Interviewer: How does an antibody grip a surface where exposed methionine and aromatic side chains lie among charges of both signs? That is the problem on the tRNA 5-methylaminomethyl-2-thiouridine synthase TusB.

The target sequence is: MLHIIKSEAGFQQAKTYLKKGDDVLFVESACYLAMSVDTTQEWQCYFLEQDMDARGLVTEGRKSLQVTDFKGFVELTERHIASTTWD

The starting antibody Fv is: VH: EVQLVQSGAEVKKPGASVKVSCKASGYTFTKPGIHWVRQAPGQGLEWIGGIYIVDDITKYRQKFQGRVTMTADTSTSTVYMELSSLRSEDTAVYYCARFGLDESGRILILGLKVWGQGTLVTVSS VL: DVQVTQSPSSLSASVGDRVTITCRSSQSEEDEYIIPYISWYLHKPGKAPQLLIYEASNRASGVPDRFSGSGSGTDFTLTISSLQPEDFATYYCMQILGMLFTFGQGTKVEIK

The predicted pose of the binder on its target:
């Protein structure tokens, strides 16, 4: 499943539903979680480049963070049968 | 040329409020958040809180919750920290600070690299 | 309430000595989804703090290579390999956890 996280509050709600094989995409203000998220999870997480750049969170110096553009977002949606947005 | 310039020293009585300004220049004001740190005489550094300007998100250390308000004015590239119900223990130098950028100016450094000059706030009877 | 404890609170050393300062978070690993990020600062009276180390082990631009950081999880270390006269200062670690920042209580380094 693809989980689209729009805020820190959305992430707090999503946590108990994240499973191995899921992808998590952080967008909007959820991008501030780049300063705290542990990327060694059994699910993969991505940060939307446009929202990272708007907030000055460009973090290529941290190799563990996966940053994706809109094309990458489309690829994530195609990879999964269903998606859920958390607000 | 990145700078944070703070307002001047303040002398206040107990129970009053103080509002310290921090004017930013030399970068895109809304991108990095602005944080406030103080040091009382003979004490260590203490984080008060921060403002993330794009989303108008403020985070405060619990002990200041209810007494501190942080705001930003994008038209003047200025952040304000207001502390109310002042006590003598609030006498300190107050700094604004933001995260650094690497030498390319694009990659965020997770550390407070850029600091204002400090503002002495004295609370005395 | 997160606490960050530095050790020692103060020390005396001679020029050329190796100095080690430790930083420990009281936060347990109960939230498996977040990890702390540590930065180290030098602070002298009358000056703003100076960033030395970010993300546990990366030296900030312009910081001499005698300063190094290490550690992970809840335990972190700042090392000064050969103390210089200008290194007399108070040193702080700061934890970033979520969007909250916490300074350690500081370590005062005095030259004998």
């Amino acid at each position: 499943m693809l989980h689209i996280i729009k805020s820190e509050a959305g992430f707090q709600q999503a946590k108990t539903y994240l499973k191995k094989g899921d992808d998590v995409l952080f967008v909007e203000s959820a991008c501030y979680l780049a300063m705290s998220v542990d990327t060694t999870q059994e699910w993969q997480c991505y940060f939307l480049e446009q929202d990272m750049d708007a907030r000055g969170l460009v973090t290529e110096g941290r190799k563990s963070l996966q940053v994706t553009d809109f094309k990458g977002f489309v690829e994530l949606t195609e990879r999964h049968i269903a998606s859920t947005t958390w607000d | 040329e990145v700078q944070l310039v703070q307002s001047g020293a303040e002398v206040k009585k107990p129970g009053a409020s103080v509002k310290v300004s921090c004017k930013a220049s030399g970068y895109t004001f809304t991108k990095p958040g602005i944080h406030w740190v103080r040091q009382a005489p003979g004490q260590g550094l203490e984080w008060i809180g921060g403002i993330y300007i794009v989303d108008d998100i403020t985070k405060y250390r619990q002990k200041f919750q209810g007494r501190v308000t942080m705001t930003a004015d994008t038209s003047t590239s200025t952040v304000y920290m207001e502390l109310s119900s002042l006590r003598s223990e609030d006498t300190a130098v107050y700094y604004c600070a933001r995260f650094g950028l690497d030498e390319s100016g694009r990659i965020l450094i997770l550390g407070l690299k850029v600091w204002g000059q400090g503002t002495l706030v004295t609370v005395s009877s | 309430d997160v606490q960050v404890t530095q050790s020692p609170s103060s020390l005396s050393a001679s020029v050329g000595d190796r100095v080690t300062i430790t930083c420990r978070s009281s936060q347990s690993e109960e939230d498996e989804y977040i990890i702390p990020y540590i930065s180290w600062y030098l602070h002298k009276p009358g000056k703003a703090p100076q960033l030395l180390i970010y993300e546990a082990s990366n030296r900030a631009s312009g910081v001499p290579d005698r300063f190094s950081g290490s550690g992970s999880g809840t335990d972190f270390t700042l090392t000064i390999s050969s103390l210089q006269p200008e290194d007399f200062a108070t040193y702080y670690c700061m934890q970033i956890l979520g969007m909250l920042f916490t300074f350690g209580q500081g370590t005062k380094v005095e030259i004998k």

Designer: It has to cover the greasy patches while finding partners for the polar groups it buries. All structures and outcomes here come from a structure prediction model, with no binding measured. H: and L: mark the antibody's heavy and light chains, and unprefixed residues belong to the target. Numbering is sequential along each chain. Each trial is compared with the parent, the best design so far.

Interviewer: What does H:I57S+L:Y37M do?

Designer: Predicted binding stays about the same, so the parent stands. L:Tyr37 lies against Met35, Ser36 and Arg62, whereas methionine only grazes Met35. H:Ser57 gives up isoleucine's faint touch on Ser29 and Tyr32. Elsewhere, H:Lys31 loses its bonds to Asp53 and H:Ile107 gains a backbone hydrogen bond with Gly56, so rearrangement may offset the losses.

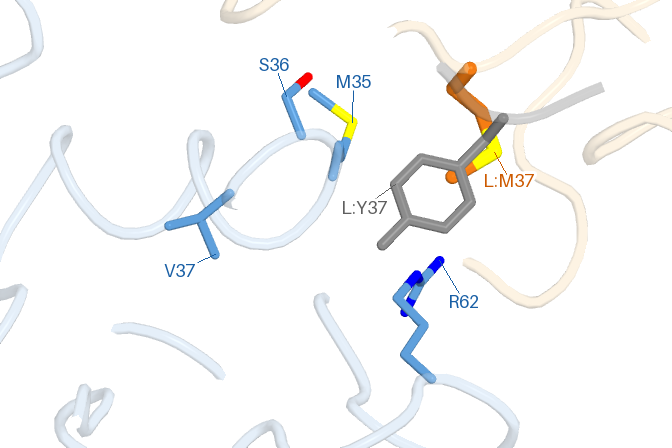
L:Y37M is shown near Met35, Ser36, Val37 and Arg62, with the old side chain gray, the new one orange and target residues blue. Here and below, any dashes link polar atoms that lie close in one sampled model; the description keeps to bonds found in a majority of the models.

Interviewer: And H:I107T, in CDR-H3?

Designer: It is predicted to bind about as well as the parent and is not kept. The smaller, polar threonine rests on Thr59 where isoleucine rests on Glu60, trading one neighbour for another along the same target loop.

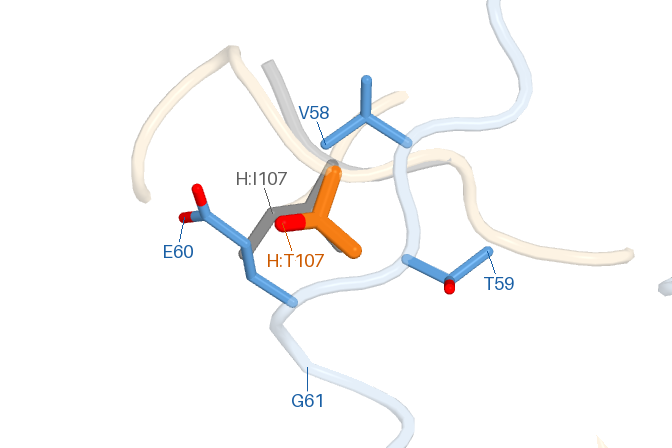
H:I107T is shown beside Val58, Thr59, Glu60 and Gly61.

Interviewer: What about L:Y33Q, in CDR-L1?

Designer: Modelled binding hardly moves, and tyrosine stays. Glutamine loses the ring's contacts with Phe11 and Gln41 but still meets Lys15 and Trp43. It also retains the hydrogen bonds to the backbones of Lys15 and Asp38, which may explain the tolerance.

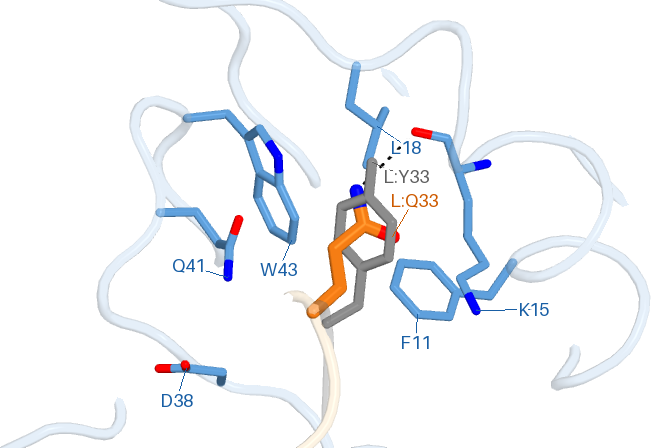
L:Y33Q is shown among Phe11, Lys15, Leu18, Asp38, Gln41 and Trp43.

Interviewer: How does L:L100R fare in CDR-L3?

Designer: This variant is predicted to bind better and becomes the parent. Neither leucine nor arginine holds a steady target contact here, so direct contacts don't explain the gain. In CDR-L1, L:Glu30 and L:Glu32 gain backbone hydrogen bonds to Lys15, and L:Tyr33 reaches Leu18. Meanwhile, the salt bridges from L:Asp31 to Lys15 and H:Lys31 to Asp53 disappear.

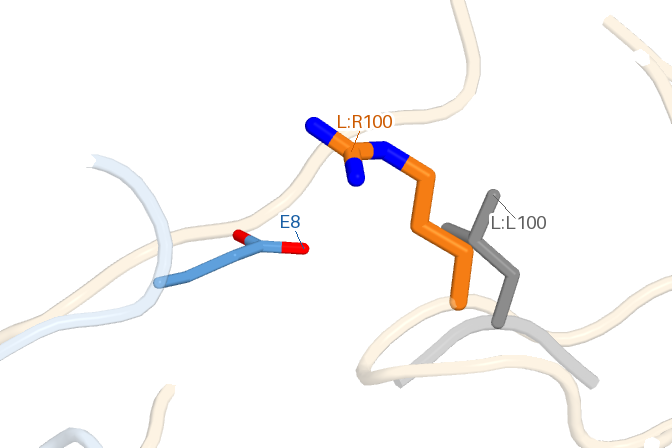
L:L100R is shown with the target's Glu8.

Interviewer: What comes of H:P32L+L:I34L?

Designer: The pair is predicted to bind better, and both swaps carry forward. In CDR-H1, H:Pro32 only brushes Arg55, while leucine forms a backbone hydrogen bond with it and sits against Gly56. Replacing proline frees the backbone and restores an amide hydrogen, which may permit that bond. L:Leu34 keeps isoleucine's contact with Ser36 and adds the hydrophobic Val37. Either swap, or both, could be responsible.

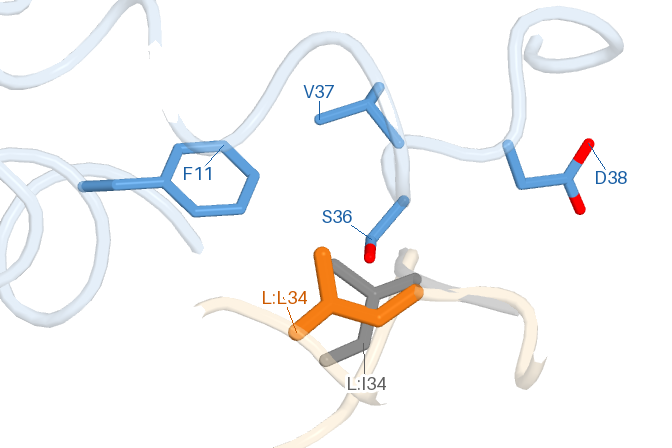
L:I34L is shown near Phe11, Ser36, Val37 and Asp38.

Interviewer: And L:E32D+L:L97I?

Designer: There is no real change in predicted binding, so neither is adopted. The shorter L:Asp32 still touches Lys15 but loses its backbone hydrogen bond there, while L:Glu29 picks one up. Leucine and isoleucine at L:97 both merely skim Ser36.

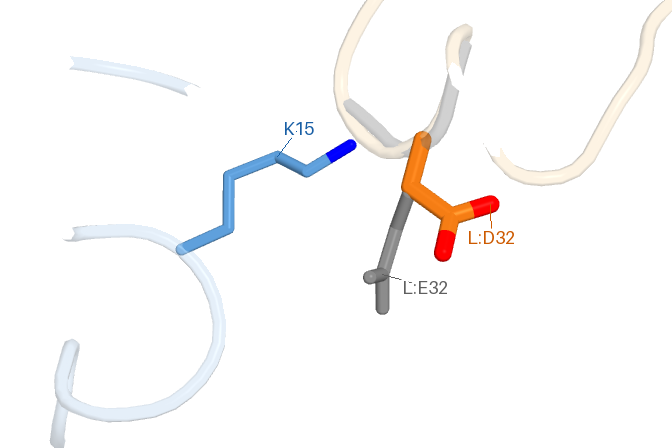
L:E32D is shown beside Lys15.

Interviewer: What happens with H:Y52H+L:L34I?

Designer: That design is predicted to bind worse, and the parent remains. In CDR-H2, histidine meets the target's Tyr32 as tyrosine does, though with a smaller, more polar ring. Returning to L:Ile34 removes the Val37 contact, and H:Leu108 also loses its hold on Leu57 and Arg62. This fits a preference for leucine at L:34, but the histidine may share the blame.

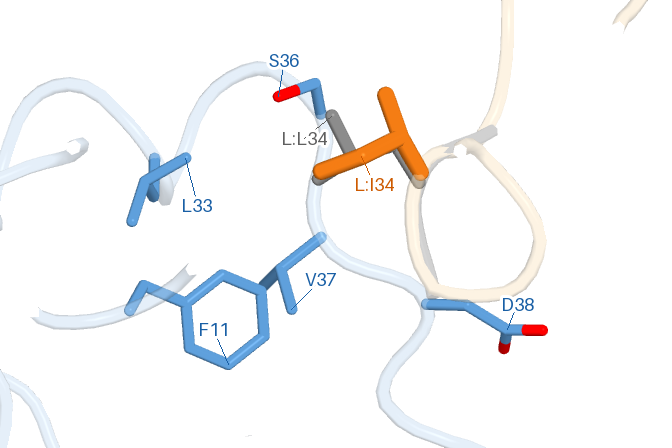
L:L34I is shown with Phe11, Leu33, Ser36, Val37 and Asp38.

Interviewer: How about H:R106P+H:L110Y, both in CDR-H3?

Designer: They leave computed binding roughly level and are set aside. Proline gives up the salt bridge between H:Arg106 and Glu60. H:Tyr110 stays on Met35 and exchanges leucine's Arg62 contact for a hydrogen bond to Ser36. H:Leu108 gains a backbone bond with Val58, so the polar gains and losses may cancel.

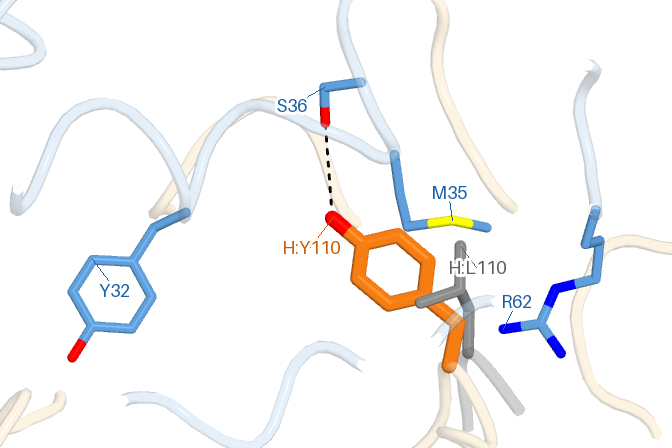
H:L110Y is shown near Tyr32, Met35, Ser36 and Arg62.

Interviewer: What does H:I107T do on the current parent?

Designer: Again it is predicted to bind no differently, and isoleucine stays. Threonine settles against Gly61 and hydrogen-bonds to its backbone, whereas isoleucine scarcely reaches Glu60. Such a bond may add little if it only replaces one to water.

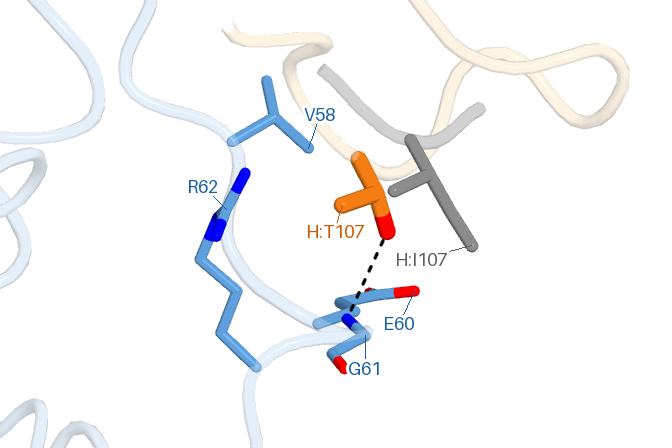
H:I107T is shown beside Val58, Glu60, Gly61 and Arg62.

Interviewer: And H:V54L+H:F99L?

Designer: Together they are predicted to bind better, giving a new parent. In CDR-H2, the longer H:Leu54 covers Ala54 as well as the Arg55 that valine reaches. In CDR-H3, H:Leu99 lightly touches Met35, where the parent's phenylalanine has no lasting contact. Fuller packing at the end of that Ala54 helix may help, though neither swap is tested alone. A salt bridge to Glu8, which L:Arg100 makes in the outgoing parent, is lost.

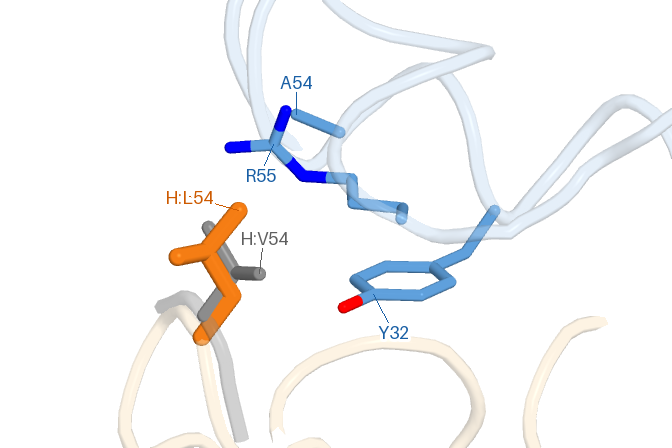
H:V54L is shown with Tyr32, Ala54 and Arg55.

Interviewer: What is the effect of H:D55Q+L:L34T?

Designer: The variant is predicted to bind far worse and is dropped. H:Asp55 forms a salt bridge with Arg55 and a hydrogen bond to Tyr32. Neutral glutamine hydrogen-bonds to Arg55 and the Ser29 backbone, but loses the charge pairing and the Tyr32 bond. L:Thr34, branched near the backbone like isoleucine, likewise misses Val37. Both losses plausibly matter, and their shares can't be separated.

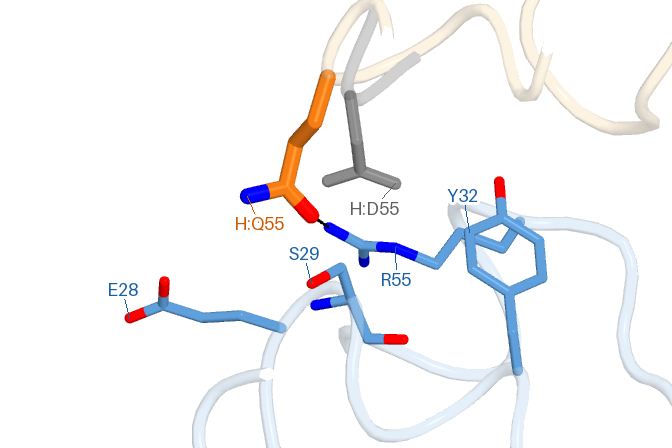
H:D55Q is shown among Glu28, Ser29, Tyr32 and Arg55.

Interviewer: What about H:I107V?

Designer: Expected binding is essentially unchanged, so the parent holds. Valine is one carbon smaller and lies against Gly61 just as isoleucine does, suggesting that the extra carbon contributes little.

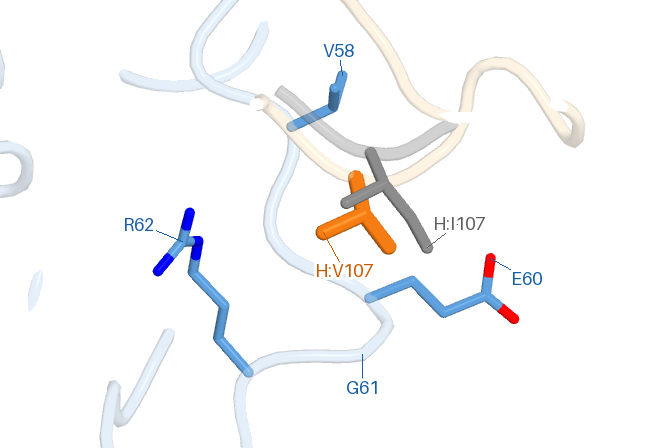
H:I107V is shown near Val58, Glu60, Gly61 and Arg62.

Interviewer: How does H:R106L+L:E32M compare?

Designer: It is predicted to bind on a par with the parent and goes no further. H:Leu106 loses the Glu60 salt bridge and only grazes Val58. L:Met32 stays against Lys15 without glutamate's backbone hydrogen bond. Neither charge appears essential.

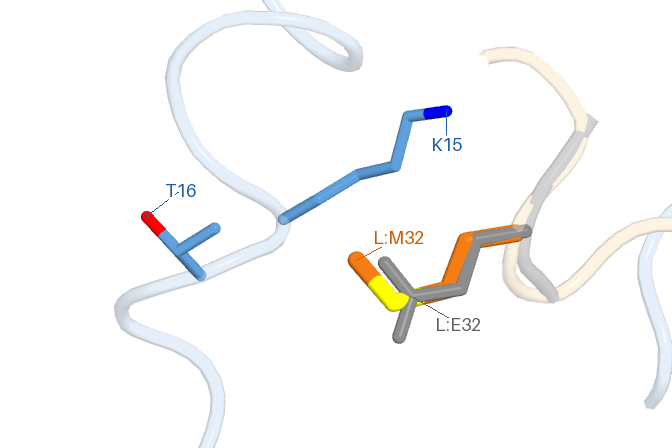
L:E32M is shown beside Lys15 and Thr16.

Interviewer: And H:I107L?

Designer: The prediction is for similar binding, so isoleucine remains. Leucine shifts the contact from Gly61 to Thr59 and Arg62, while H:Leu110 lets go of Arg62. This target loop seems to accept several shapes without favoring one.

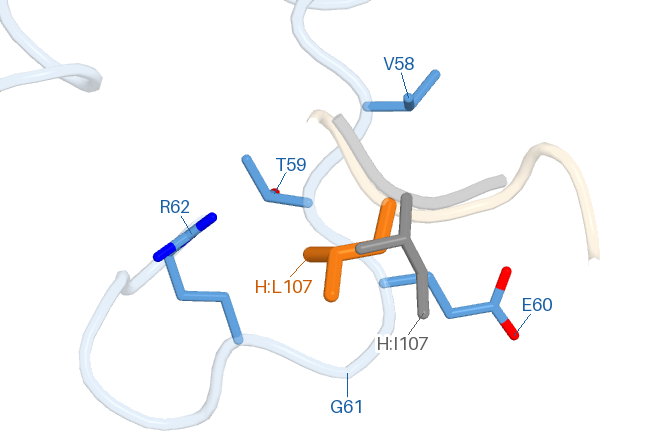
H:I107L is shown along the target loop from Val58 to Arg62.

Interviewer: What does L:E32Q do?

Designer: It makes no appreciable difference to predicted binding and is not retained. Glutamine preserves both the packing and the backbone hydrogen bond with Lys15. Neither interaction requires a negative side chain, which probably explains the result.

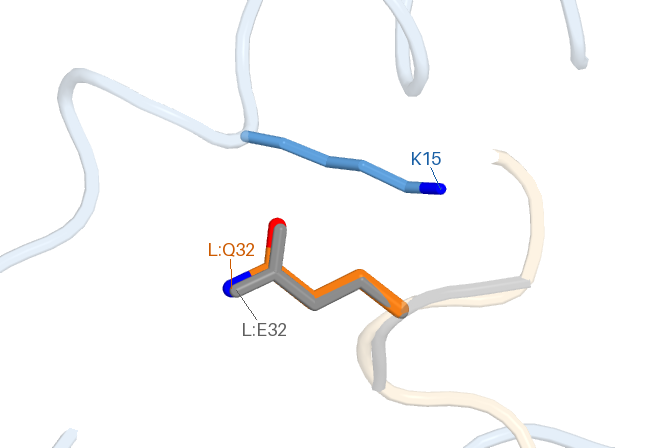
L:E32Q is shown with Lys15.

Interviewer: And H:L32R+L:Y33F?

Designer: This pair is predicted to bind much like the parent, which stays. H:Arg32 replaces leucine's backbone bond with Arg55 by a hydrogen bond to the Gly56 backbone. L:Phe33, lacking the hydroxyl, loses Leu18 but keeps Phe11, Lys15, Gln41, Trp43 and the backbone bond with Asp38.

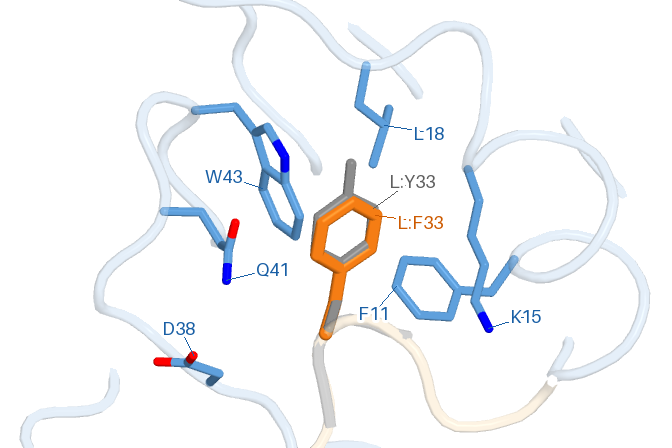
L:Y33F is shown among Phe11, Lys15, Leu18, Asp38, Gln41 and Trp43.

Interviewer: Which design comes out best overall?

Designer: The one carrying H:P32L+H:V54L+H:F99L+L:I34L+L:L100R. It is predicted to bind far better than the start, with a confidently modelled interface.

Its sequence is: VH: EVQLVQSGAEVKKPGASVKVSCKASGYTFTKLGIHWVRQAPGQGLEWIGGIYILDDITKYRQKFQGRVTMTADTSTSTVYMELSSLRSEDTAVYYCARLGLDESGRILILGLKVWGQGTLVTVSS VL: DVQVTQSPSSLSASVGDRVTITCRSSQSEEDEYLIPYISWYLHKPGKAPQLLIYEASNRASGVPDRFSGSGSGTDFTLTISSLQPEDFATYYCMQILGMRFTFGQGTKVEIK

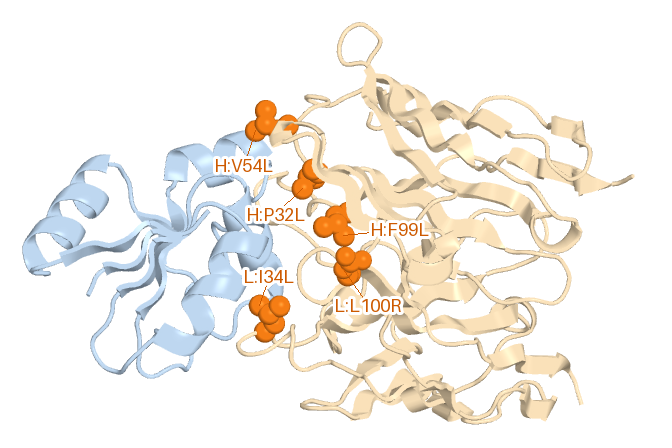
The final complex is shown with the target pale blue, the binder pale orange and side chains that differ from the start as orange spheres.

Interviewer: So what does this target want from a binder?

Designer: Around Arg55 and Tyr32, the predictions favor aspartate at H:55, flanked by tyrosine at H:52 and leucine at H:54. Nearby, they favor leucine over proline at H:32, with arginine also tolerated. At L:34 they favor leucine, which reaches Val37. All these preferences come from paired swaps, as does leucine at H:99, so individual credit is uncertain. Arginine at L:100 helps on its own, for reasons the contacts leave unclear.

The rest of the modelled interface rests on H:Leu110 and L:Tyr37 covering Met35, and on H:Lys59 and L:Glu55 pairing with Glu8 and Arg62, respectively. Backbone hydrogen bonds tie L:Tyr33 to Asp38, L:Ile35 to Ser36 and H:Leu108 to Val58. There is latitude in the side chains at H:106, H:107, L:32 and L:33. What the predictions advise against is isoleucine at L:34 combined with histidine at H:52 and, above all, threonine at L:34 combined with loss of the negative charge at H:55.